# Recognizing a strand edge on a CesT family chaperone

An exposed β-strand edge poses a double chemical problem. Its backbone needs precisely aligned hydrogen-bond partners, while the nonpolar side chains beside it need a cover of the right shape. The target here, a CesT family type III secretion system chaperone from Erwinia, presented such an edge to a 65-residue minibinder. All structures and binding effects were computed, and would need confirming by experiment.

Target sequence: MSASLFHRTVEPLLRHLKVDPTALAGGNSYHIEFPHYSVQLLNIHQASLLMLLSPGRIAEESDPSLPWTLLQLNMFDGERPVIHISALAEQKSLVLWTQERLTQIDAAGVIAQFDRLVARGEEVAQLCAPLPAKAKNPAQNARFSHSLRAELNRRGRRF

Starting binder: MNMVIRQDNDDGSSTYLFVVDDVQFVLRNSSAPVVYHDLDDDDRLIVAVEGKDGEIYYIYAERLN

The predicted pose of the binder on its target:
């Protein structure tokens, strides 16, 4: 059986991460938990790859200027793909995301898109981290990502 | 490297790939969400899943490499 376009698009990233992609063939989404953040790969309408990164929660005692700093990071800079910083106000959390059509992205592109998303996510996480920061538990990140999926479903952005 | 990859299947189950110190383990087609994992004394991966009743069940993941 031939792999779906979505899986074929994501497969180079899985190999870049040194995992055996054949163990993961056949799904319509991937959720990748790292010690400090998580990344979701979603197949939107069987046509687009949506990458989302969850850099963590905003500390309750954060600087009141933090939202202005984050908005400044959202300023256009001429780089592609555009990395968006969004907030989930009810969860007091941030999500970074970027999107490309499956027909417009190749192996080098998916890896570059992931690396840029992670780099921006690490920058955002540093701006938002309370001290001392603990390494995030992968299970806790998985539960946080389920909440993000529920918000996307409420907004009608199912894949 | 350490990470967990969850792939959601069309039937509502999920397949999980765990990378623990470069060793890879898989739990295929689990209908229960994973809440915890750790190595035992024999370097087997014990995975805790939460059943529909809220009970925690422990199972071993299959080693790949």
């Amino acid at each position: 059986m031939s792999a779906s376009l979505f899986h074929r698009t994501v497969e180079p990233l899985l190999r870049h991460l040194k995992v055996d992609p054949t163990a993961l063939a056949g799904g319509n989404s991937y959720h990748i938990e790292f010690p400090h953040y998580s990344v979701q790969l979603l197949n939107i309408h069987q046509a687009s790859l949506l990458m989302l990164l969850s850099p963590g929660r905003i500390a309750e005692e954060s600087d009141p200027s933090l939202p202005w700093t984050l908005l400044q990071l959202n300023m256009f800079d001429g780089e592609r793909p555009v990395i968006h910083i969004s907030a989930l106000a009810e969860q007091k959390s941030l999500v970074l995301w970027t999107q490309e059509r499956l027909t417009q992205i190749d192996a080098a592109g998916v890896i570059a898109q992931f690396d840029r998303l992670v780099a921006r996510g690490e920058e955002v996480a540093q701006l938002c981290a309370p001290l001392p920061a603990k390494a995030k538990n992968p299970a806790q990140n998985a539960r946080f990502s389920h909440s993000l999926r529920a918000e996307l479903n409420r907004r009608g952005r199912r894949f | 490297m350490n990470m967990v990859i969850r792939q959601d299947n069309d039937d509502g189950s999920s397949t999980y790939l765990f990378v623990v110190d470069d060793v890879q383990f898989v739990l295929r087609n689990s209908s229960a969400p994973v809440v915890y994992h750790d190595l035992d004394d024999d370097d087997r991966l014990i995975v805790a899943v939460e059943g529909k009743d809220g009970e925690i069940y422990y199972i071993y993941a299959e080693r790949l490499n």

In the starting model, the binder's first strand paired through Val4, Arg6 and Asp8 with the target's Glu33, His31 and Ser29. Each round of replacements was built on the best design so far and compared with it.

## The first strand and its neighbours

In round 1, predicted affinity after N2D, M3F and T15N stood above that of the starting design, and all three were carried forward. Binder Met3 had lain against the target's Leu17 and Phe34, whereas Phe3 met Val19, Ile32 and Phe34 as the binder settled into a new position. Positions 2 and 15 only grazed the target before and after. An aromatic ring plausibly suited this nonpolar patch, although its contribution was not isolated.

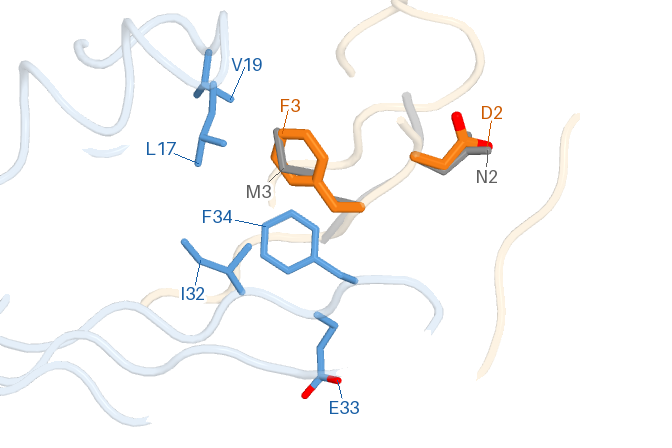
M3F and N2D near target Leu17, Val19, Ile32 and Phe34, with old side chains gray, new ones orange and target residues blue. These views use one predicted model apiece and draw its polar contacts as dashes; the description keeps to bonds found in a majority of the models.

In round 2, Q7A and N9K in the binder greatly weakened predicted binding, and no reliable complex emerged. Binder Gln7 had hydrogen-bonded to the target's Tyr30 and to the backbone of Leu24 and Gly26, while Asn9 had made no lasting contact. Either replacement, or the pairing, could have been responsible.

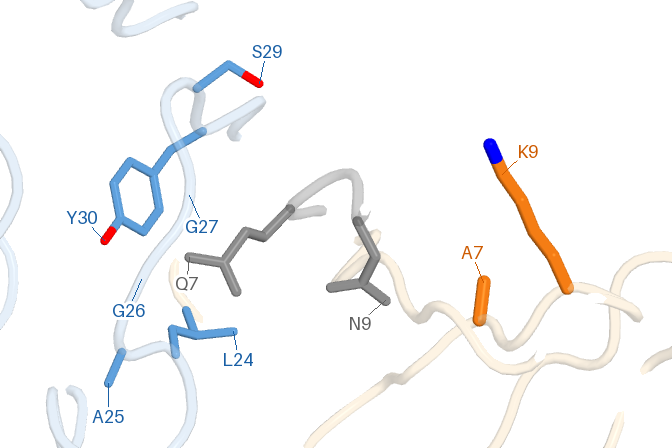
Q7A and N9K laid onto the earlier pose, near target Leu24, Gly26 and Tyr30.

As a result of I5T and Q7I in round 3, much predicted affinity was lost, and the binder could not be placed with confidence. Its Ile5 had nestled among the target's Val19, Leu24, Tyr30 and Ile32. Threonine would bring a hydroxyl into that oily group, and isoleucine could not make Gln7's side-chain hydrogen bonds, but the two effects were inseparable.

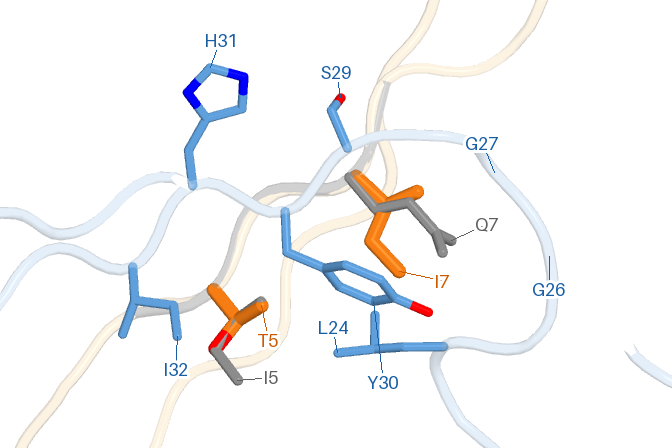
Q7I and I5T laid onto the earlier pose, near target Leu24, Tyr30 and Ile32.

All told, the Q24F variant of round 4 was predicted to bind more weakly. Binder Gln24, on the third strand, had hydrogen-bonded to the backbone of the target's Lys18 and Asp20. Phenylalanine merely leaned against Lys18 and Val19, and the binder moved. Nonpolar contact was apparently a poor exchange for satisfying that loop's backbone.

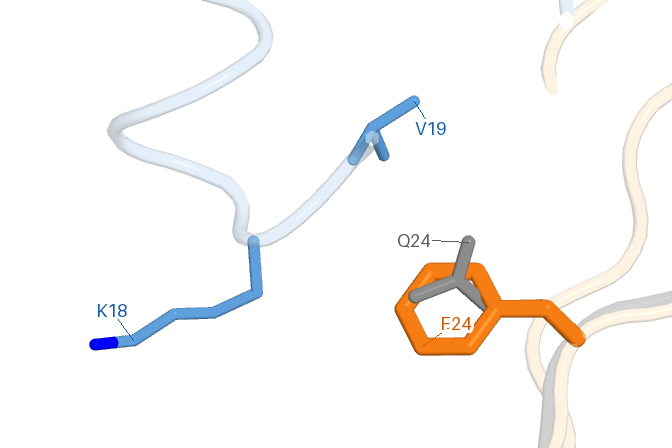
Q24F beside target Lys18 and Val19, with the old binder laid onto the new pose.

In round 5, modelled affinity after Q7A alone rose above that of the best design so far, and the replacement was kept. Alanine gave up glutamine's hydrogen bonds but still touched the target's Leu24 and Tyr30. Meanwhile, binder Asp8 gained backbone pairing with Asn28 and Ser29 and a further bond to Ser29. The smaller side chain probably let this end of the strand close against the target. The result also cast suspicion on N9K in round 2.

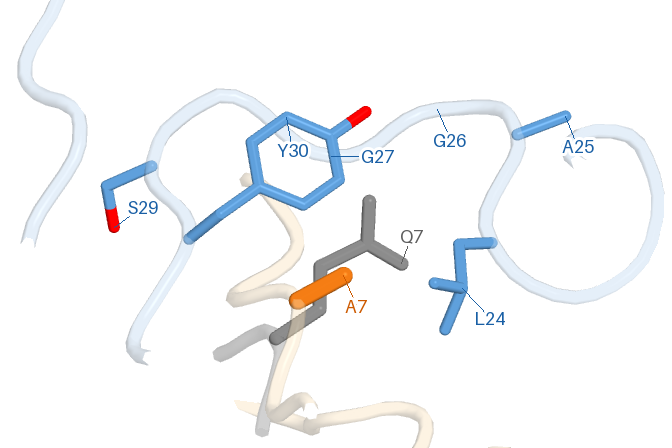
Q7A beside target Leu24, Gly26, Ser29 and Tyr30.

In round 6, D2L, I5W and D8Q together sharply weakened predicted binding, leaving no trustworthy arrangement of the chains. Binder Asp2 had been peripheral, but Ile5 had fitted among the target's Val19, Leu24 and Ile32, and Asp8 had secured the strand's end. Tryptophan may have been too bulky, or glutamine a poor substitute for aspartate.

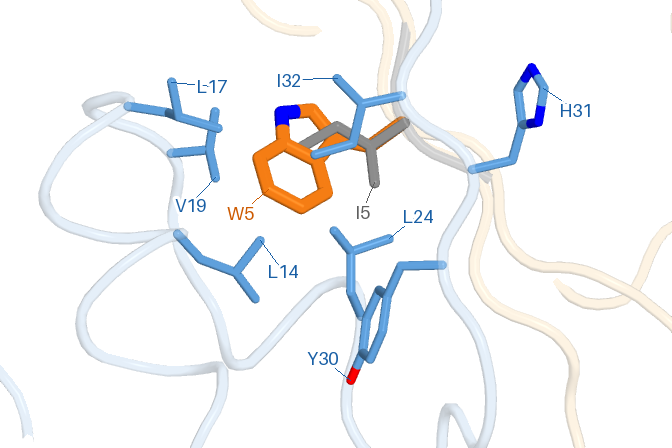
I5W laid onto the earlier pose, among target Val19, Leu24, Tyr30 and Ile32.

## The fourth and fifth strands

As a result of Y36D and I46V in round 7, predicted affinity was gained, and both joined the best design so far. Neither binder position had previously held a consistent contact. Now Asp36 rested against the target's Phe144 and Leu148 and hydrogen-bonded to the Ser145 backbone, while Val46 met Leu152. Smaller side chains may have made room for this target helix, though the credit could not be divided.

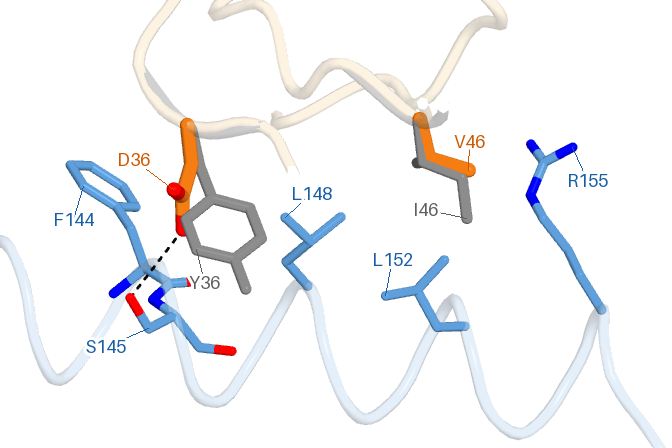
Y36D and I46V near target Phe144, Ser145, Leu148 and Leu152, with the old binder laid onto the new pose.

## The end of the paired strand

All told, the round 8 variant carrying D8N, N9K and D10A was predicted to bind far more weakly, with no dependable bound structure. Binder Asp8 and Asp10 had hydrogen-bonded to the target's Asn28 and Ser29 region, and Asn9 had skimmed Ala25 through Gly27. Removing two negative charges and adding a positive one changed this corner too broadly to single out a cause.

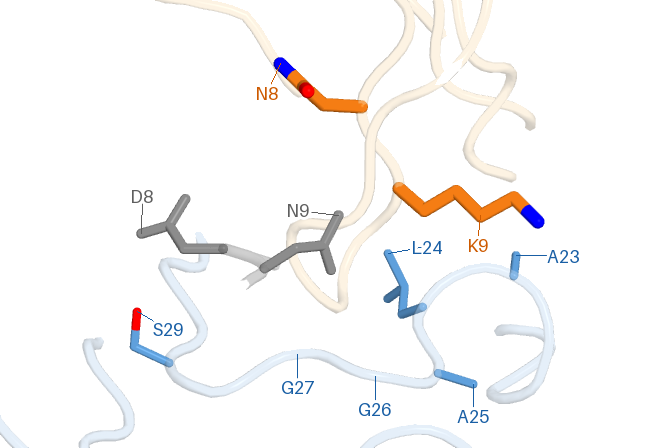
D8N and N9K laid onto the earlier pose, near target Ala25, Gly26, Gly27 and Ser29.

In round 9, computed affinity after D10A alone stood about level with that of the best design so far, which was retained. The binder's loop lost its hydrogen bond to the target's Asn28, and alanine only brushed Gly26 and Asn28. That bond seemed dispensable, which pointed to positions 8 and 9 in the preceding round.

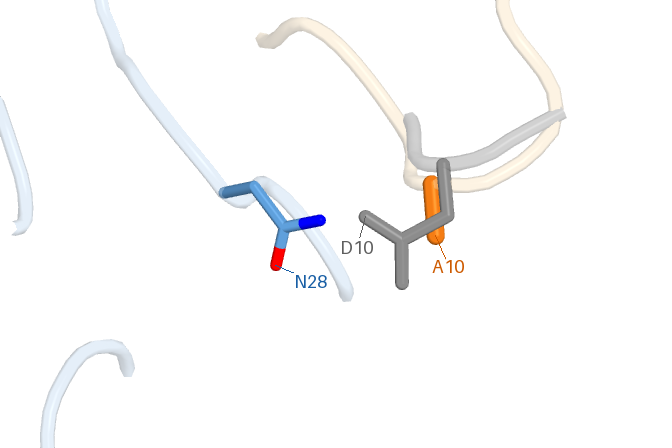
D10A beside target Asn28.

In round 10, D8S in the binder greatly weakened predicted binding. Serine kept none of aspartate's bonds to the target's Asn28 and Ser29, even those made through the backbone. The binder shifted, and its Met1 and Ile5 lost touch with the target's Pro35 and Val19, respectively. The aspartate side chain evidently helped hold the strand in register.

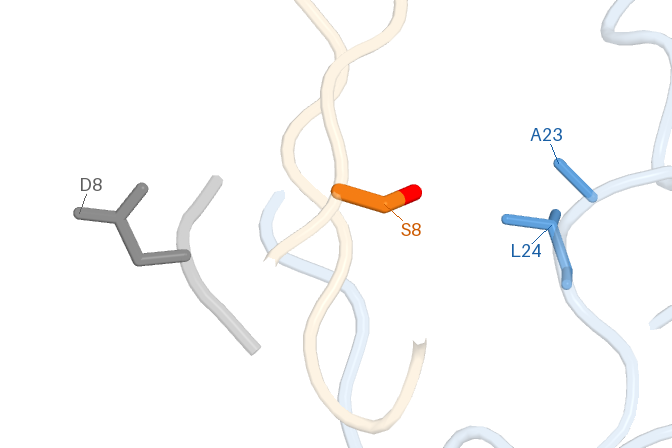
D8S near target Ala23 and Leu24, with the old binder laid onto the new pose.

## Side chains across the binding face

As a result of Q24L, V35L and D40H in round 11, a large share of predicted affinity was lost. Binder Gln24 had bonded to the target's Lys18 and Asp20 backbone, Val35 had lain against Phe144, and Asp40 had grazed Leu152. None of the new residues maintained contact. Both the loop and the helix thus lost partners, and either loss could have mattered.

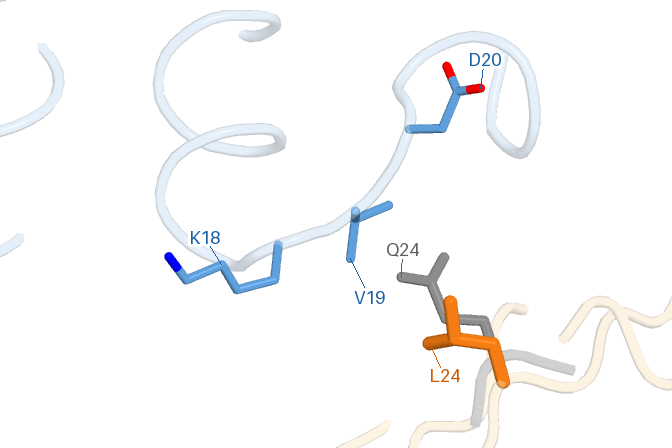
Q24L beside target Lys18, Val19 and Asp20.

All told, the M1L variant of round 12 was predicted to bind about as well, and was not adopted. Leucine covered the target's Phe34 and Pro35 as methionine had, suggesting that either nonpolar side chain served at the binder's terminus.

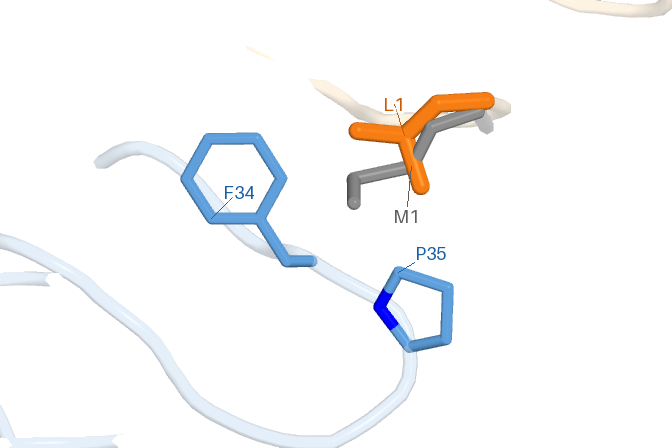
M1L beside target Phe34 and Pro35.

In round 13, predicted affinity after R6N fell far below that of the best design so far. Asparagine preserved the backbone bond to the target's His31 but lost arginine's side-chain contact with it. Binder Asp8 also lost its pairing with the target's Asn28, and binder Gln24 its contact with Val19. Asparagine is a poor strand former and may have loosened the paired edge.

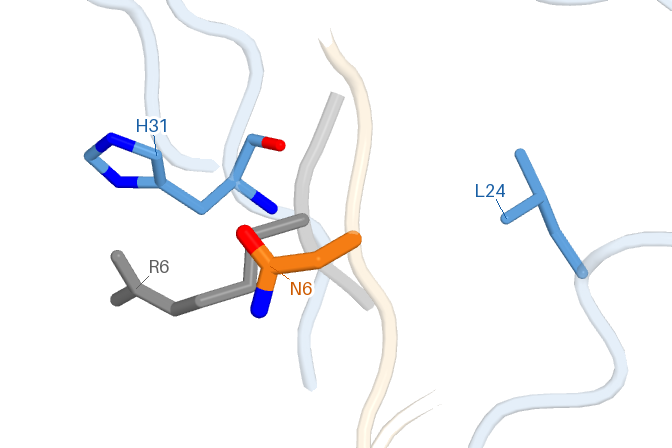
R6N near target His31 and Leu24.

In round 14, D36E in the binder left predicted binding essentially as it was, and aspartate stayed. Glutamate kept the bond to the target's Ser145 backbone and the contact with Leu148, while resting against Ser145 instead of Phe144. A carboxylate of either length apparently suited this part of the helix.

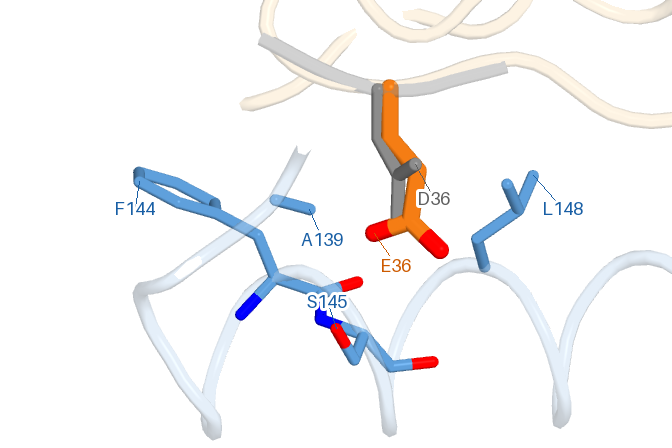
D36E beside target Phe144, Ser145 and Leu148.

As a result of R6K and D40T in round 15, predicted affinity was neither clearly gained nor lost, and neither was kept. Binder position 40 gave up its faint contact with the target's Leu152, and binder Asn15 gained a bond to the Ala23 backbone. Like asparagine, Lys6 retained only the backbone bond to His31. Lost side-chain contact therefore seemed insufficient to explain round 13; length, positive charge or strand preference were likelier factors.

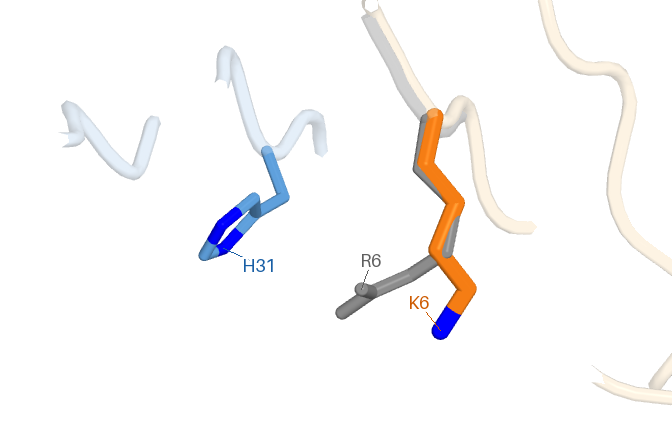
R6K beside target His31.

All told, the round 16 variant with D10A and Q24L was predicted to bind more weakly. Binder Ala10 made no lasting contact, and Leu24 only brushed the target's Lys18, without glutamine's bonds to the loop backbone. Since D10A alone had been neutral, Q24L was the probable cause, in agreement with Q24F.

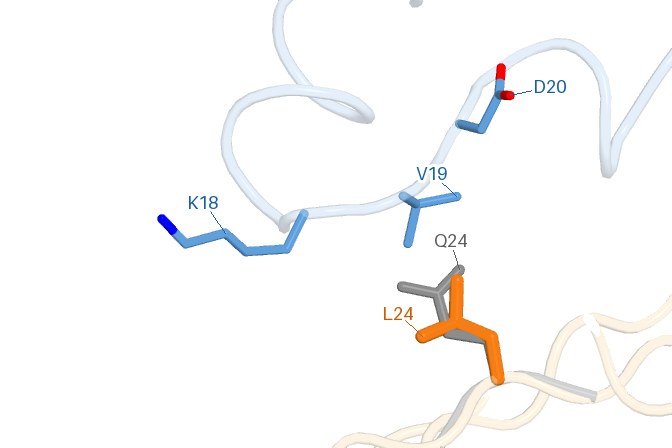
Q24L near target Lys18, Val19 and Asp20.

In round 17, modelled affinity after R6P and V46W lay far below that of the best design so far. Binder Pro6 touched the target's His31 but, lacking an amide hydrogen, no longer paired with it. Trp46 lost valine's contact with the target's Leu152 and only grazed His146. The binder moved, separating its Ala7 from the target's Leu24 and Tyr30. Broken pairing and excess bulk were both plausible causes.

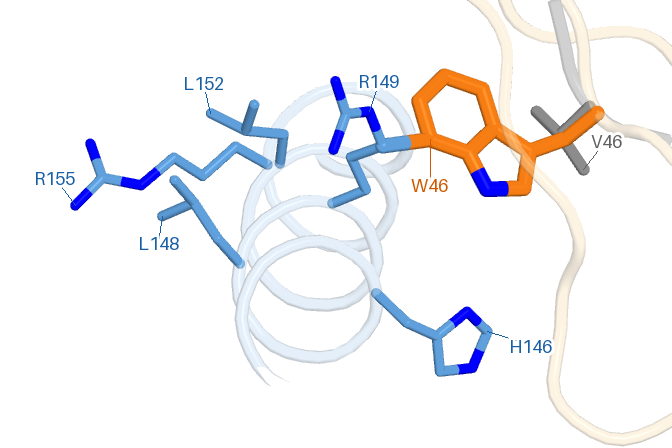
V46W near target His146, Leu148 and Leu152.

In round 18, F3K in the binder greatly weakened predicted binding. Lysine still touched the target's Phe34 and bonded to the Leu17 backbone, but lost phenylalanine's contact with Val19. One hydrogen bond apparently could not pay for placing a charge against this nonpolar patch.

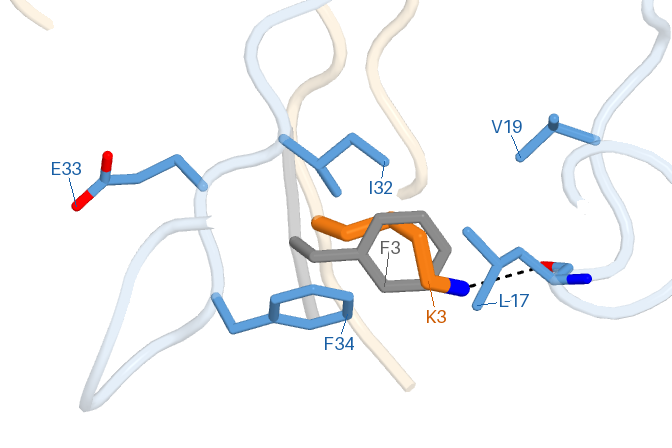
F3K among target Leu17, Val19, Ile32 and Phe34.

## The whole interface

The overall best was the round 7 design, carrying N2D, M3F, Q7A, T15N, Y36D and I46V. It had a confidently modelled interface and was predicted to bind far more strongly than the starting design.

Final binder: MDFVIRADNDDGSSNYLFVVDDVQFVLRNSSAPVVDHDLDDDDRLVVAVEGKDGEIYYIYAERLN

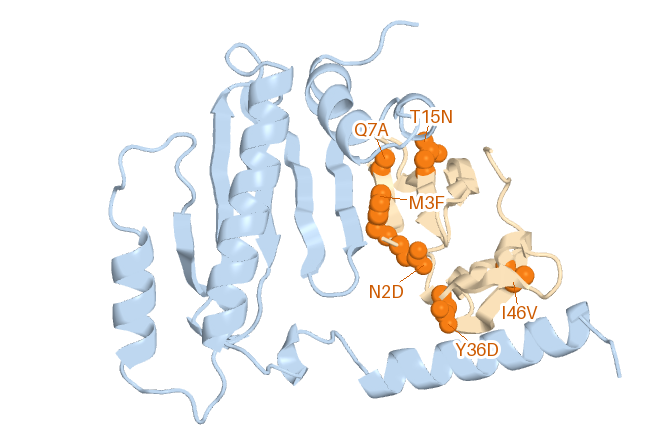
The final complex, with the target pale blue, the binder pale orange and side chains that differ from the start as orange spheres.

The predictions favored a binder strand paired with the target from Asn28 to Glu33, through the backbone of positions 4, 6 and 8. Along it they favored phenylalanine at 3 and isoleucine at 5 against the nonpolar patch around Val19, arginine or lysine at 6, a small alanine at 7, and aspartate at 8. Binder Gln24 supplied polar partners for the target's Lys18–Asp20 backbone. Against the helix from Phe144 to Leu152, the preferred surface offered valines at 35 and 46 and a carboxylate at 36. Positions 1, 10 and 40 tolerated some change.

The clearest things to avoid were lysine at 3, asparagine at 6, serine at 8 and nonpolar side chains at 24. Lysine at 9, proline at 6, threonine at 5 and tryptophan at 5 or 46 were also suspect, although each appeared only alongside other replacements.